The target is a nucleic acid-binding protein from Pseudanabaena.

Target sequence: MSLWILDTNHIRYLQNSHPNILKRLVVANPKDVAITDITAEEQIRGWLKFMDVKSERCVWAYKGFRDTLAYLGTINILNFDENAYQIYLDLKKQLTNRVGTKDLQIAAIALSVGGIVVTSNYKDFGQVPNLPIEDWTL

Starting nanobody, numbered sequentially like the target: QVQLVESGGGLVRPGGSLRLSCAASGSLDWFDKMGWYRQAPGKQRELVARIKSDGSTNYADSVKGRFTISRDNAKNAVYLQMNSLKPEDTAVYYCNALFKFFVTLDYWGQGTQVTVSS

Here is the predicted structure of the unmutated complex.
């Protein structure tokens, strides 16, 4: 049984109705698809930058923030826990600065649970040893 | 692509019953909510009934006590049991589904005609 972990860009593409991602997603069992705490954080942070009363889109941003909190409550979110943290530290030593911190965290979570990272960023994730990768944009 | 296919519409006399079905091409667990809307000629489309993935339901006031929405996960289908039908229930009934992950695109069926007439 496979566990597919969509990275942040794949979630953004999905939310804009990317047809290839949608097609691949609907043949999977929803229990076998997840995101990480890293992606959840980035989704929330994307709204926080507009949640300033001086922003011309402030009301839209607060609505987007609330809608994001609601949907995150309905999906599988994998935790950046102690096991993932230890794997992250090992990866950081091995890869130094070749892969960004958030991508290393996602990779570490995936390795900790035996999951597959779903990403189009092979340049970075492909550097992680023993990490299964799929690209659902193709 | 996800597809929603409605069936079960038709012509029925006042006081009669119909059962609408909406079949999804994939698992219902991909949808946050599924439901039925209706549109009568010259009117705006209105919510009739909605069911969430946890089984909770919501009904328009005009159909409470007469209509029942249910889901069958094994058949990937949602049903609308319509009892005590009135002429004002005459409309095209559309199945609607909202995908998880805050996807911006709603899924709609083609619609099925329900006509309540003597």

Every structure and effect described here is a prediction, and none has been measured.

Problem: Does F101Y weaken or strengthen the starting binder's predicted grip?

Solution: Neither, it is essentially unchanged. In CDR3, Phe101 rests on target Ile75. Tyrosine keeps the ring and that contact while adding target Pro30 and Thr74, to no evident benefit. The starting sequence remains the working design.

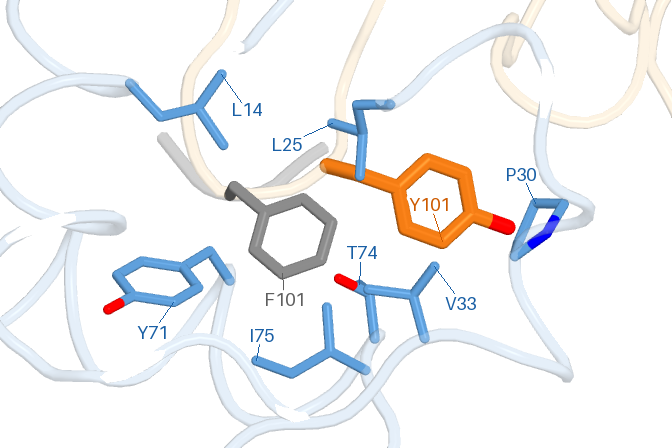
F101Y near target Pro30, Thr74 and Ile75, with the old side chain gray, the new one orange and target residues blue. Here and below, any dashes link polar atoms that lie close in one sampled model; the description keeps to bonds found in a majority of the models.

Problem: Is the D29T+F99W+F101M variant predicted to hold on as well as the working design?

Solution: No, less well. Asp29 in CDR1 lies against target Pro30, Phe99 in CDR3 against target Leu22, Leu25 and Val26, and Phe101 against target Ile75. The variant has no reliable pose, and no single mutation can be blamed.

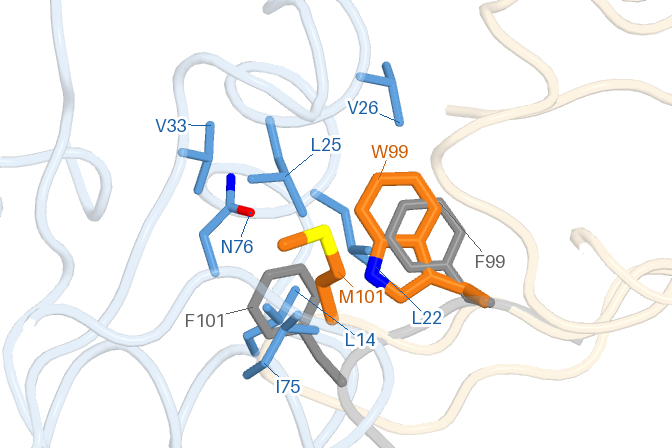
F99W and F101M overlaid on the earlier pose, near target Leu22, Leu25, Val26 and Ile75.

Problem: If W30V were the only change, would predicted binding stay the same?

Solution: No, it would decrease. Trp30 in CDR1 covers target Leu25, Val26, Ala28, Asn29, Pro30 and Val33, and hydrogen-bonds to the target backbone at Leu25 and Ala28. Valine lacks both the broad ring and its NH donor, which may explain why no convincing pose emerges.

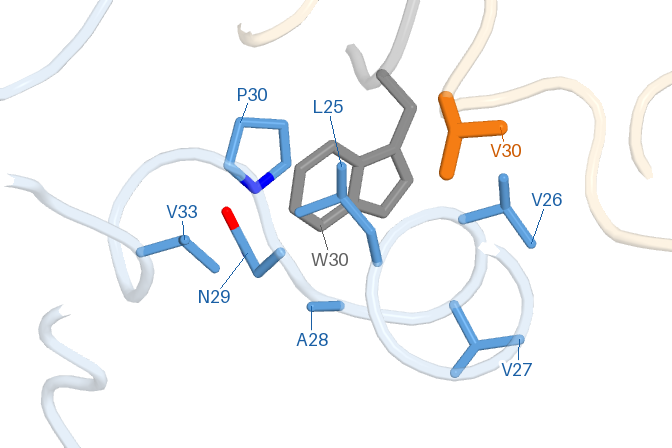
W30V beside target Leu25, Ala28 and Pro30.

Problem: Does K100R+T104D disrupt the modelled association?

Solution: No, it greatly promotes it. In CDR3, Lys100 only grazes target Thr74 and Thr104 makes no lasting contact. Both replacements engage target Tyr71, Arg100 by packing and Asp104 by hydrogen bonds. Phe101 also gains target Leu25, and Phe102 gains target Gln15 and Ile35, though Trp30 loses its packing on target Ala28. The pair may anchor the loop, and both mutations enter the working design.

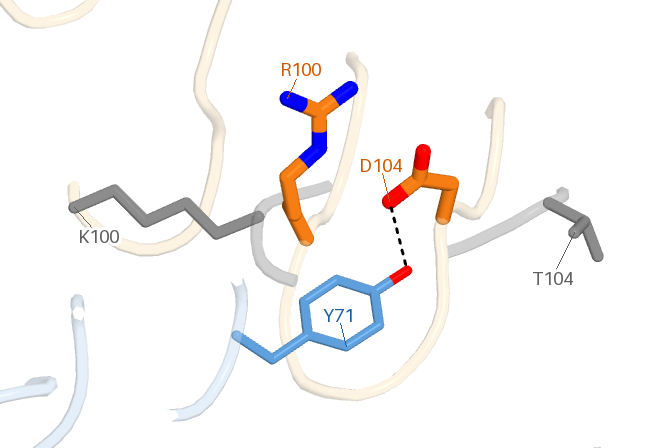
K100R and T104D at target Tyr71, with the old binder overlaid on the new pose.

Problem: Does R100M weaken or strengthen the predicted grip?

Solution: It weakens it sharply. Arg100 lies on target Tyr71, whereas the methionine variant cannot be placed with confidence. Arginine's flat, charged tip probably suits that aromatic ring in a way a neutral, flexible chain does not.

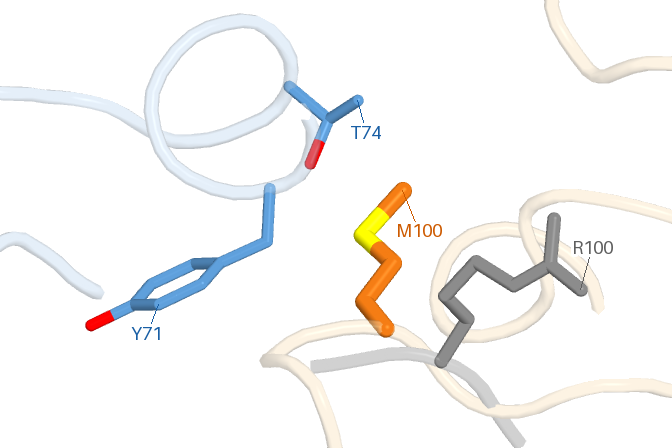
R100M near target Tyr71 and Thr74.

Problem: Is the G26I variant expected to hold on as well as before?

Solution: Yes, and better. Gly26 in CDR1 hardly reaches target Val26, while isoleucine supplies a nonpolar side chain to pack against it. Phe101 gains target Val33, and Trp30 loses its hydrogen bond to target Leu25. The added hydrophobic contact plausibly explains the gain, and G26I is kept.

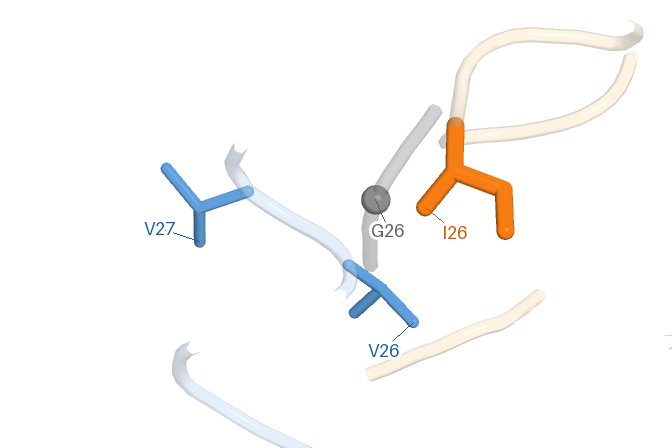
G26I beside target Val26 and Val27.

Problem: With D29L+R100K+F102L, would predicted binding stay the same?

Solution: No, it would fall steeply. Leu29 still meets target Pro30, but Lys100 leaves target Tyr71 for Thr74 and Ile75. In CDR3, Phe102 contacts target Ile11, Gln15, Ile35, Gln43, Tyr71, Leu72 and Ile75; leucine reaches only target Asp67 and Tyr71. Emptying that pocket is a likely cost, though the mutations are not separated.

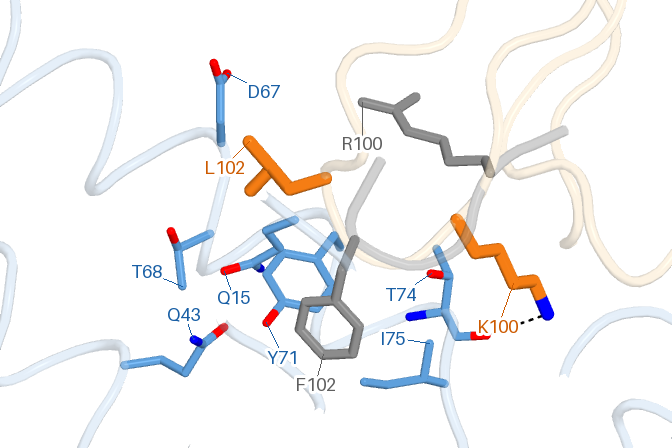
R100K and F102L near target Gln43, Tyr71, Thr74 and Ile75.

Problem: Does F99W+R100Y+F102M disrupt the modelled association?

Solution: Yes, severely. Trp99 keeps target Leu22 and Val26 and adds Leu25. Met102 retains much of the pocket but misses target Ile35, and Tyr100 moves from target Tyr71 to Thr74 and Ile75. Framework Val2 also loses target Val26. Any of the three mutations could contribute.

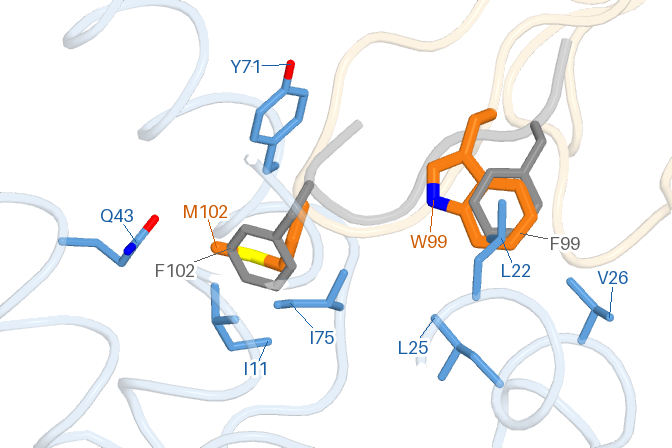
F99W and F102M near target Ile11, Leu22, Leu25 and Tyr71.

Problem: Does I26V+L28I+L105I weaken or strengthen the predicted grip?

Solution: It strengthens it. Binder position 26 still meets target Val26, position 105 in CDR3 still meets target Leu22, and position 28 in CDR1 still has no steady partner. The contacts do not explain the gain. All three mutations join the working design.

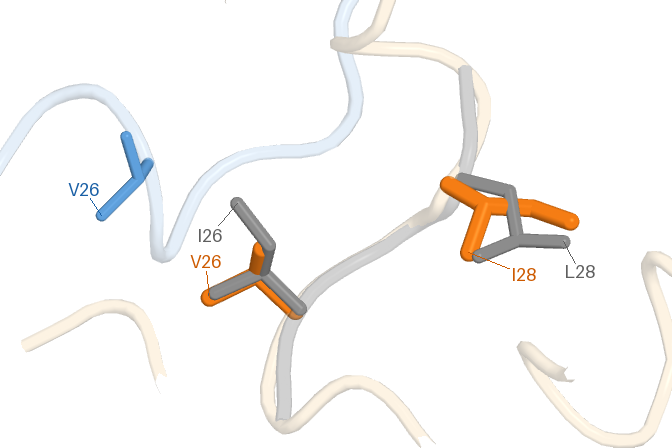
I26V and L28I, with target Val26.

Problem: Is the D29Y+F101L+D104N variant predicted to hold on as well?

Solution: No, far less well. The pose shifts. Tyr29 keeps target Pro30 and bonds to the backbone of target Thr74, but Leu101 gives up target Ile11, Leu14, Leu25 and Val33, sitting by Gln15, Tyr71 and Ile75 instead. Asn104 and Arg100 both lose target Tyr71. The smaller side chain at 101 and the lost charge at 104 are both suspects.

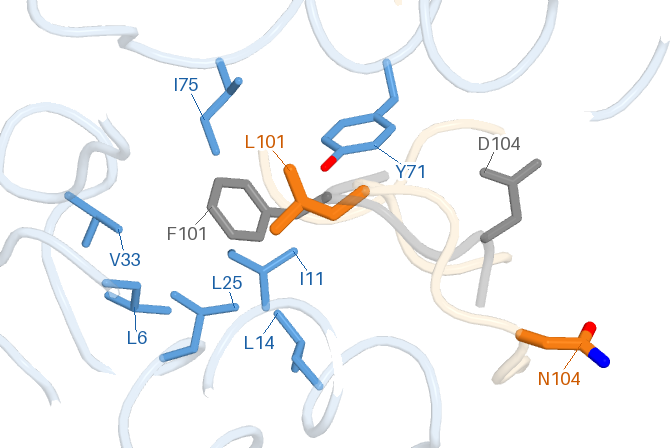
F101L and D104N near target Ile11, Leu14, Leu25 and Tyr71.

Problem: If V103H were the only change, would predicted binding stay the same?

Solution: No, it would drop greatly. Val103 in CDR3 rests on target Gln15, while histidine finds no stable partner. Arg100 loses target Tyr71, and Phe101 loses target Leu25 and Val33, suggesting that the larger, more polar residue unsettles the loop.

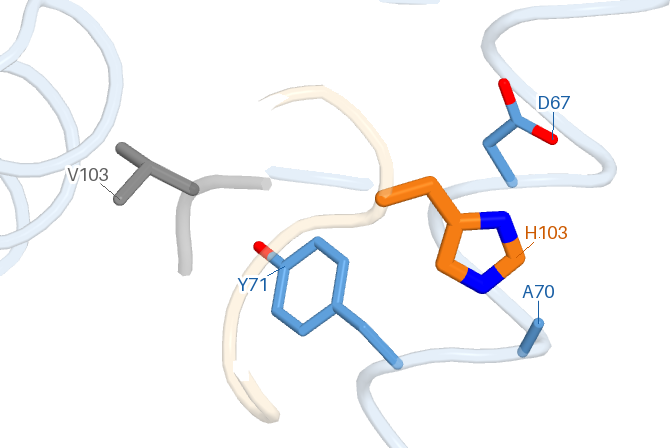
V103H near target Asp67, Ala70 and Tyr71, with the old binder overlaid on the new pose.

Problem: Does S27L disrupt the modelled association?

Solution: No, it is about the same. Ser27 in CDR1 brushes target Pro30, and leucine packs on target Asn29 instead. A nonpolar chain probably gains little against this polar loop residue. Ser27 stays.

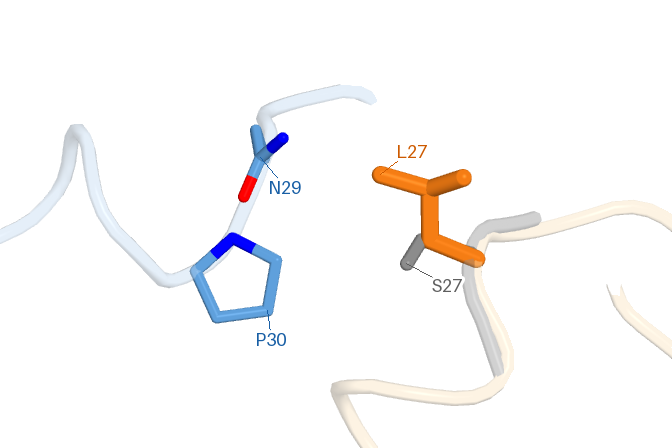
S27L beside target Asn29 and Pro30.

Problem: Does R100L weaken or strengthen the predicted grip?

Solution: It weakens it greatly. Leu100 trades packing on target Tyr71 for a hydrogen bond to the backbone of target Thr74, and Phe102 loses target Ile11, Ile35 and Gln43. Arginine on Tyr71 may therefore also help seat Phe102.

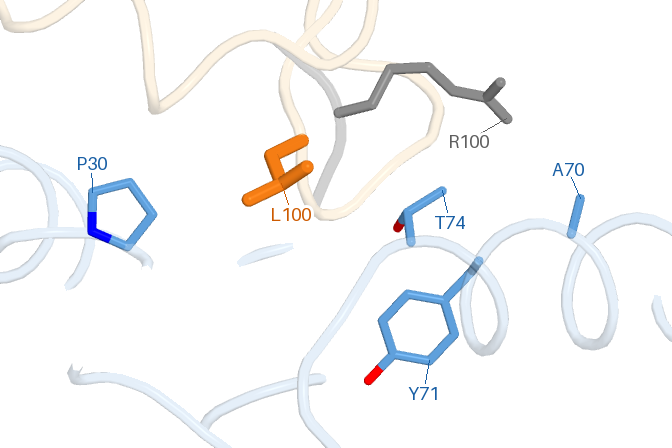
R100L near target Ala70, Tyr71 and Thr74.

Problem: Is the F101Q variant expected to hold on as well as before?

Solution: No, much less well. Phe101 sits among target Ile11, Leu14, Leu25, Val33 and Ile75, whereas glutamine only skims target Pro30, Thr74 and Ile75. Arg100 also loses target Tyr71. A polar amide seems a poor substitute for an aromatic ring in this hydrophobic patch.

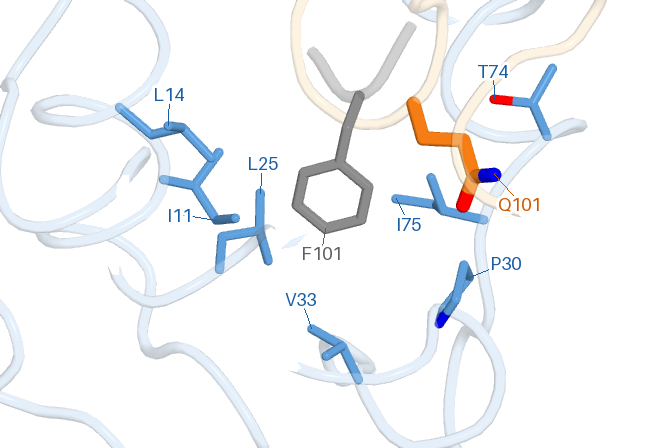
F101Q near target Ile11, Leu14, Leu25, Val33 and Ile75.

Problem: With S27T alone, would predicted binding stay the same?

Solution: Yes, essentially. Serine grazes target Pro30, and threonine just as lightly touches target Ala28, Asn29 and Pro30. The position appears peripheral, and the working design is unchanged.

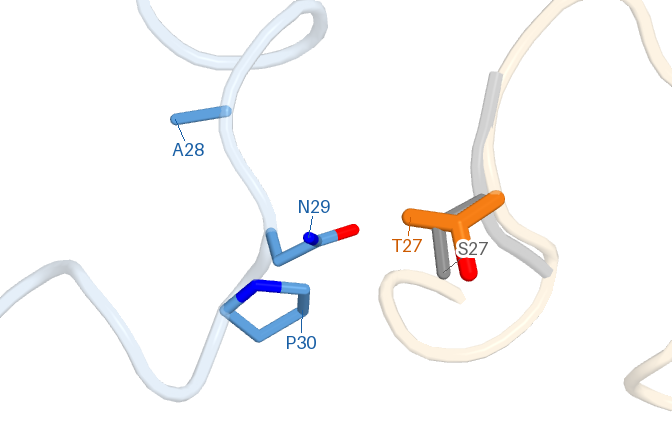
S27T beside target Ala28, Asn29 and Pro30.

Problem: Does W30V disrupt the modelled association of the current working design?

Solution: Yes, severely. Trp30 now covers target Leu25, Val26, Pro30 and Val33 and bonds to the target backbone at Val26 and Ala28. Valine again yields no reliable pose, so the gains elsewhere apparently cannot replace this ring.

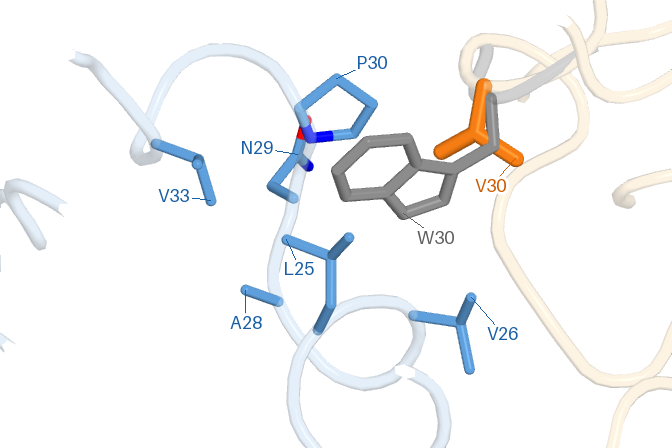
W30V overlaid on the earlier pose, near target Leu25, Val26, Ala28 and Pro30.

Problem: Does W30Y+F102G+V103M weaken or strengthen the predicted grip?

Solution: It weakens it greatly, leaving no trustworthy pose. Tyrosine replaces the larger ring at target Leu25 and Pro30, glycine removes the side chain beside target Ile35 and Leu72, and methionine replaces the valine on target Gln15. Their separate costs are unknown.

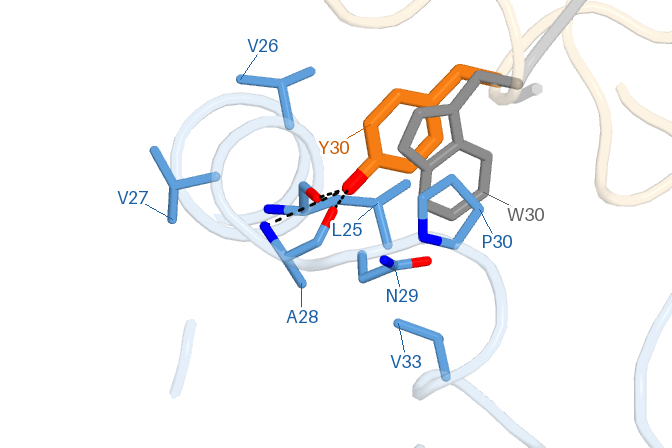
W30Y near target Leu25, Val26, Pro30 and Val33.

Problem: Is the W30F+F102N+D104Q variant predicted to hold on as well?

Solution: No, far less well, and its position is uncertain. Phe30 has no ring NH for the target backbone, Asn102 brings a small polar group to a largely nonpolar pocket, and Gln104 removes the charge beside target Tyr71. Each could contribute.

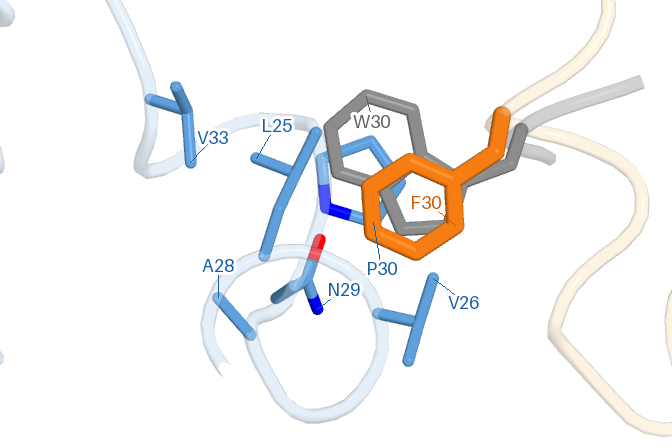
W30F near target Leu25, Val26, Ala28 and Pro30.

The best design overall carries G26V+L28I+K100R+T104D+L105I. It has a confidently modelled interface and is predicted to bind far better than the starting nanobody.

Final sequence: QVQLVESGGGLVRPGGSLRLSCAASVSIDWFDKMGWYRQAPGKQRELVARIKSDGSTNYADSVKGRFTISRDNAKNAVYLQMNSLKPEDTAVYYCNALFRFFVDIDYWGQGTQVTVSS

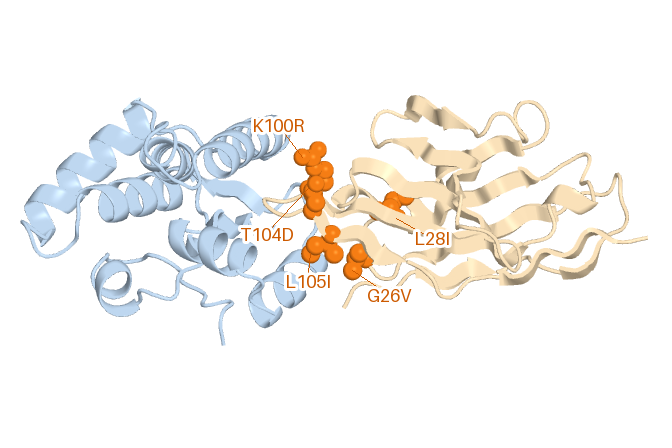
The final complex, with the target pale blue, the binder pale orange and side chains that differ from the start as orange spheres.

Against this target, the predictions favor three aromatic anchors on the binder. Trp30 covers the stretch from target Leu25 to Val33 and hydrogen-bonds to its backbone, Phe101 fills the hydrophobic patch around target Leu14 and Leu25, and Phe102 occupies the pocket around target Ile35 and Leu72, although it is only ever replaced alongside other mutations. They also favor Arg100 with Asp104 on target Tyr71, a compact Val103 on target Gln15, and nonpolar side chains at binder positions 26, 99 and 105 against target Leu22 and Val26.

Binder position 27 tolerates serine, threonine or leucine. The predictions argue against shrinking Trp30, putting a polar amide at 101 or histidine at 103, and swapping Arg100 for a hydrophobic residue.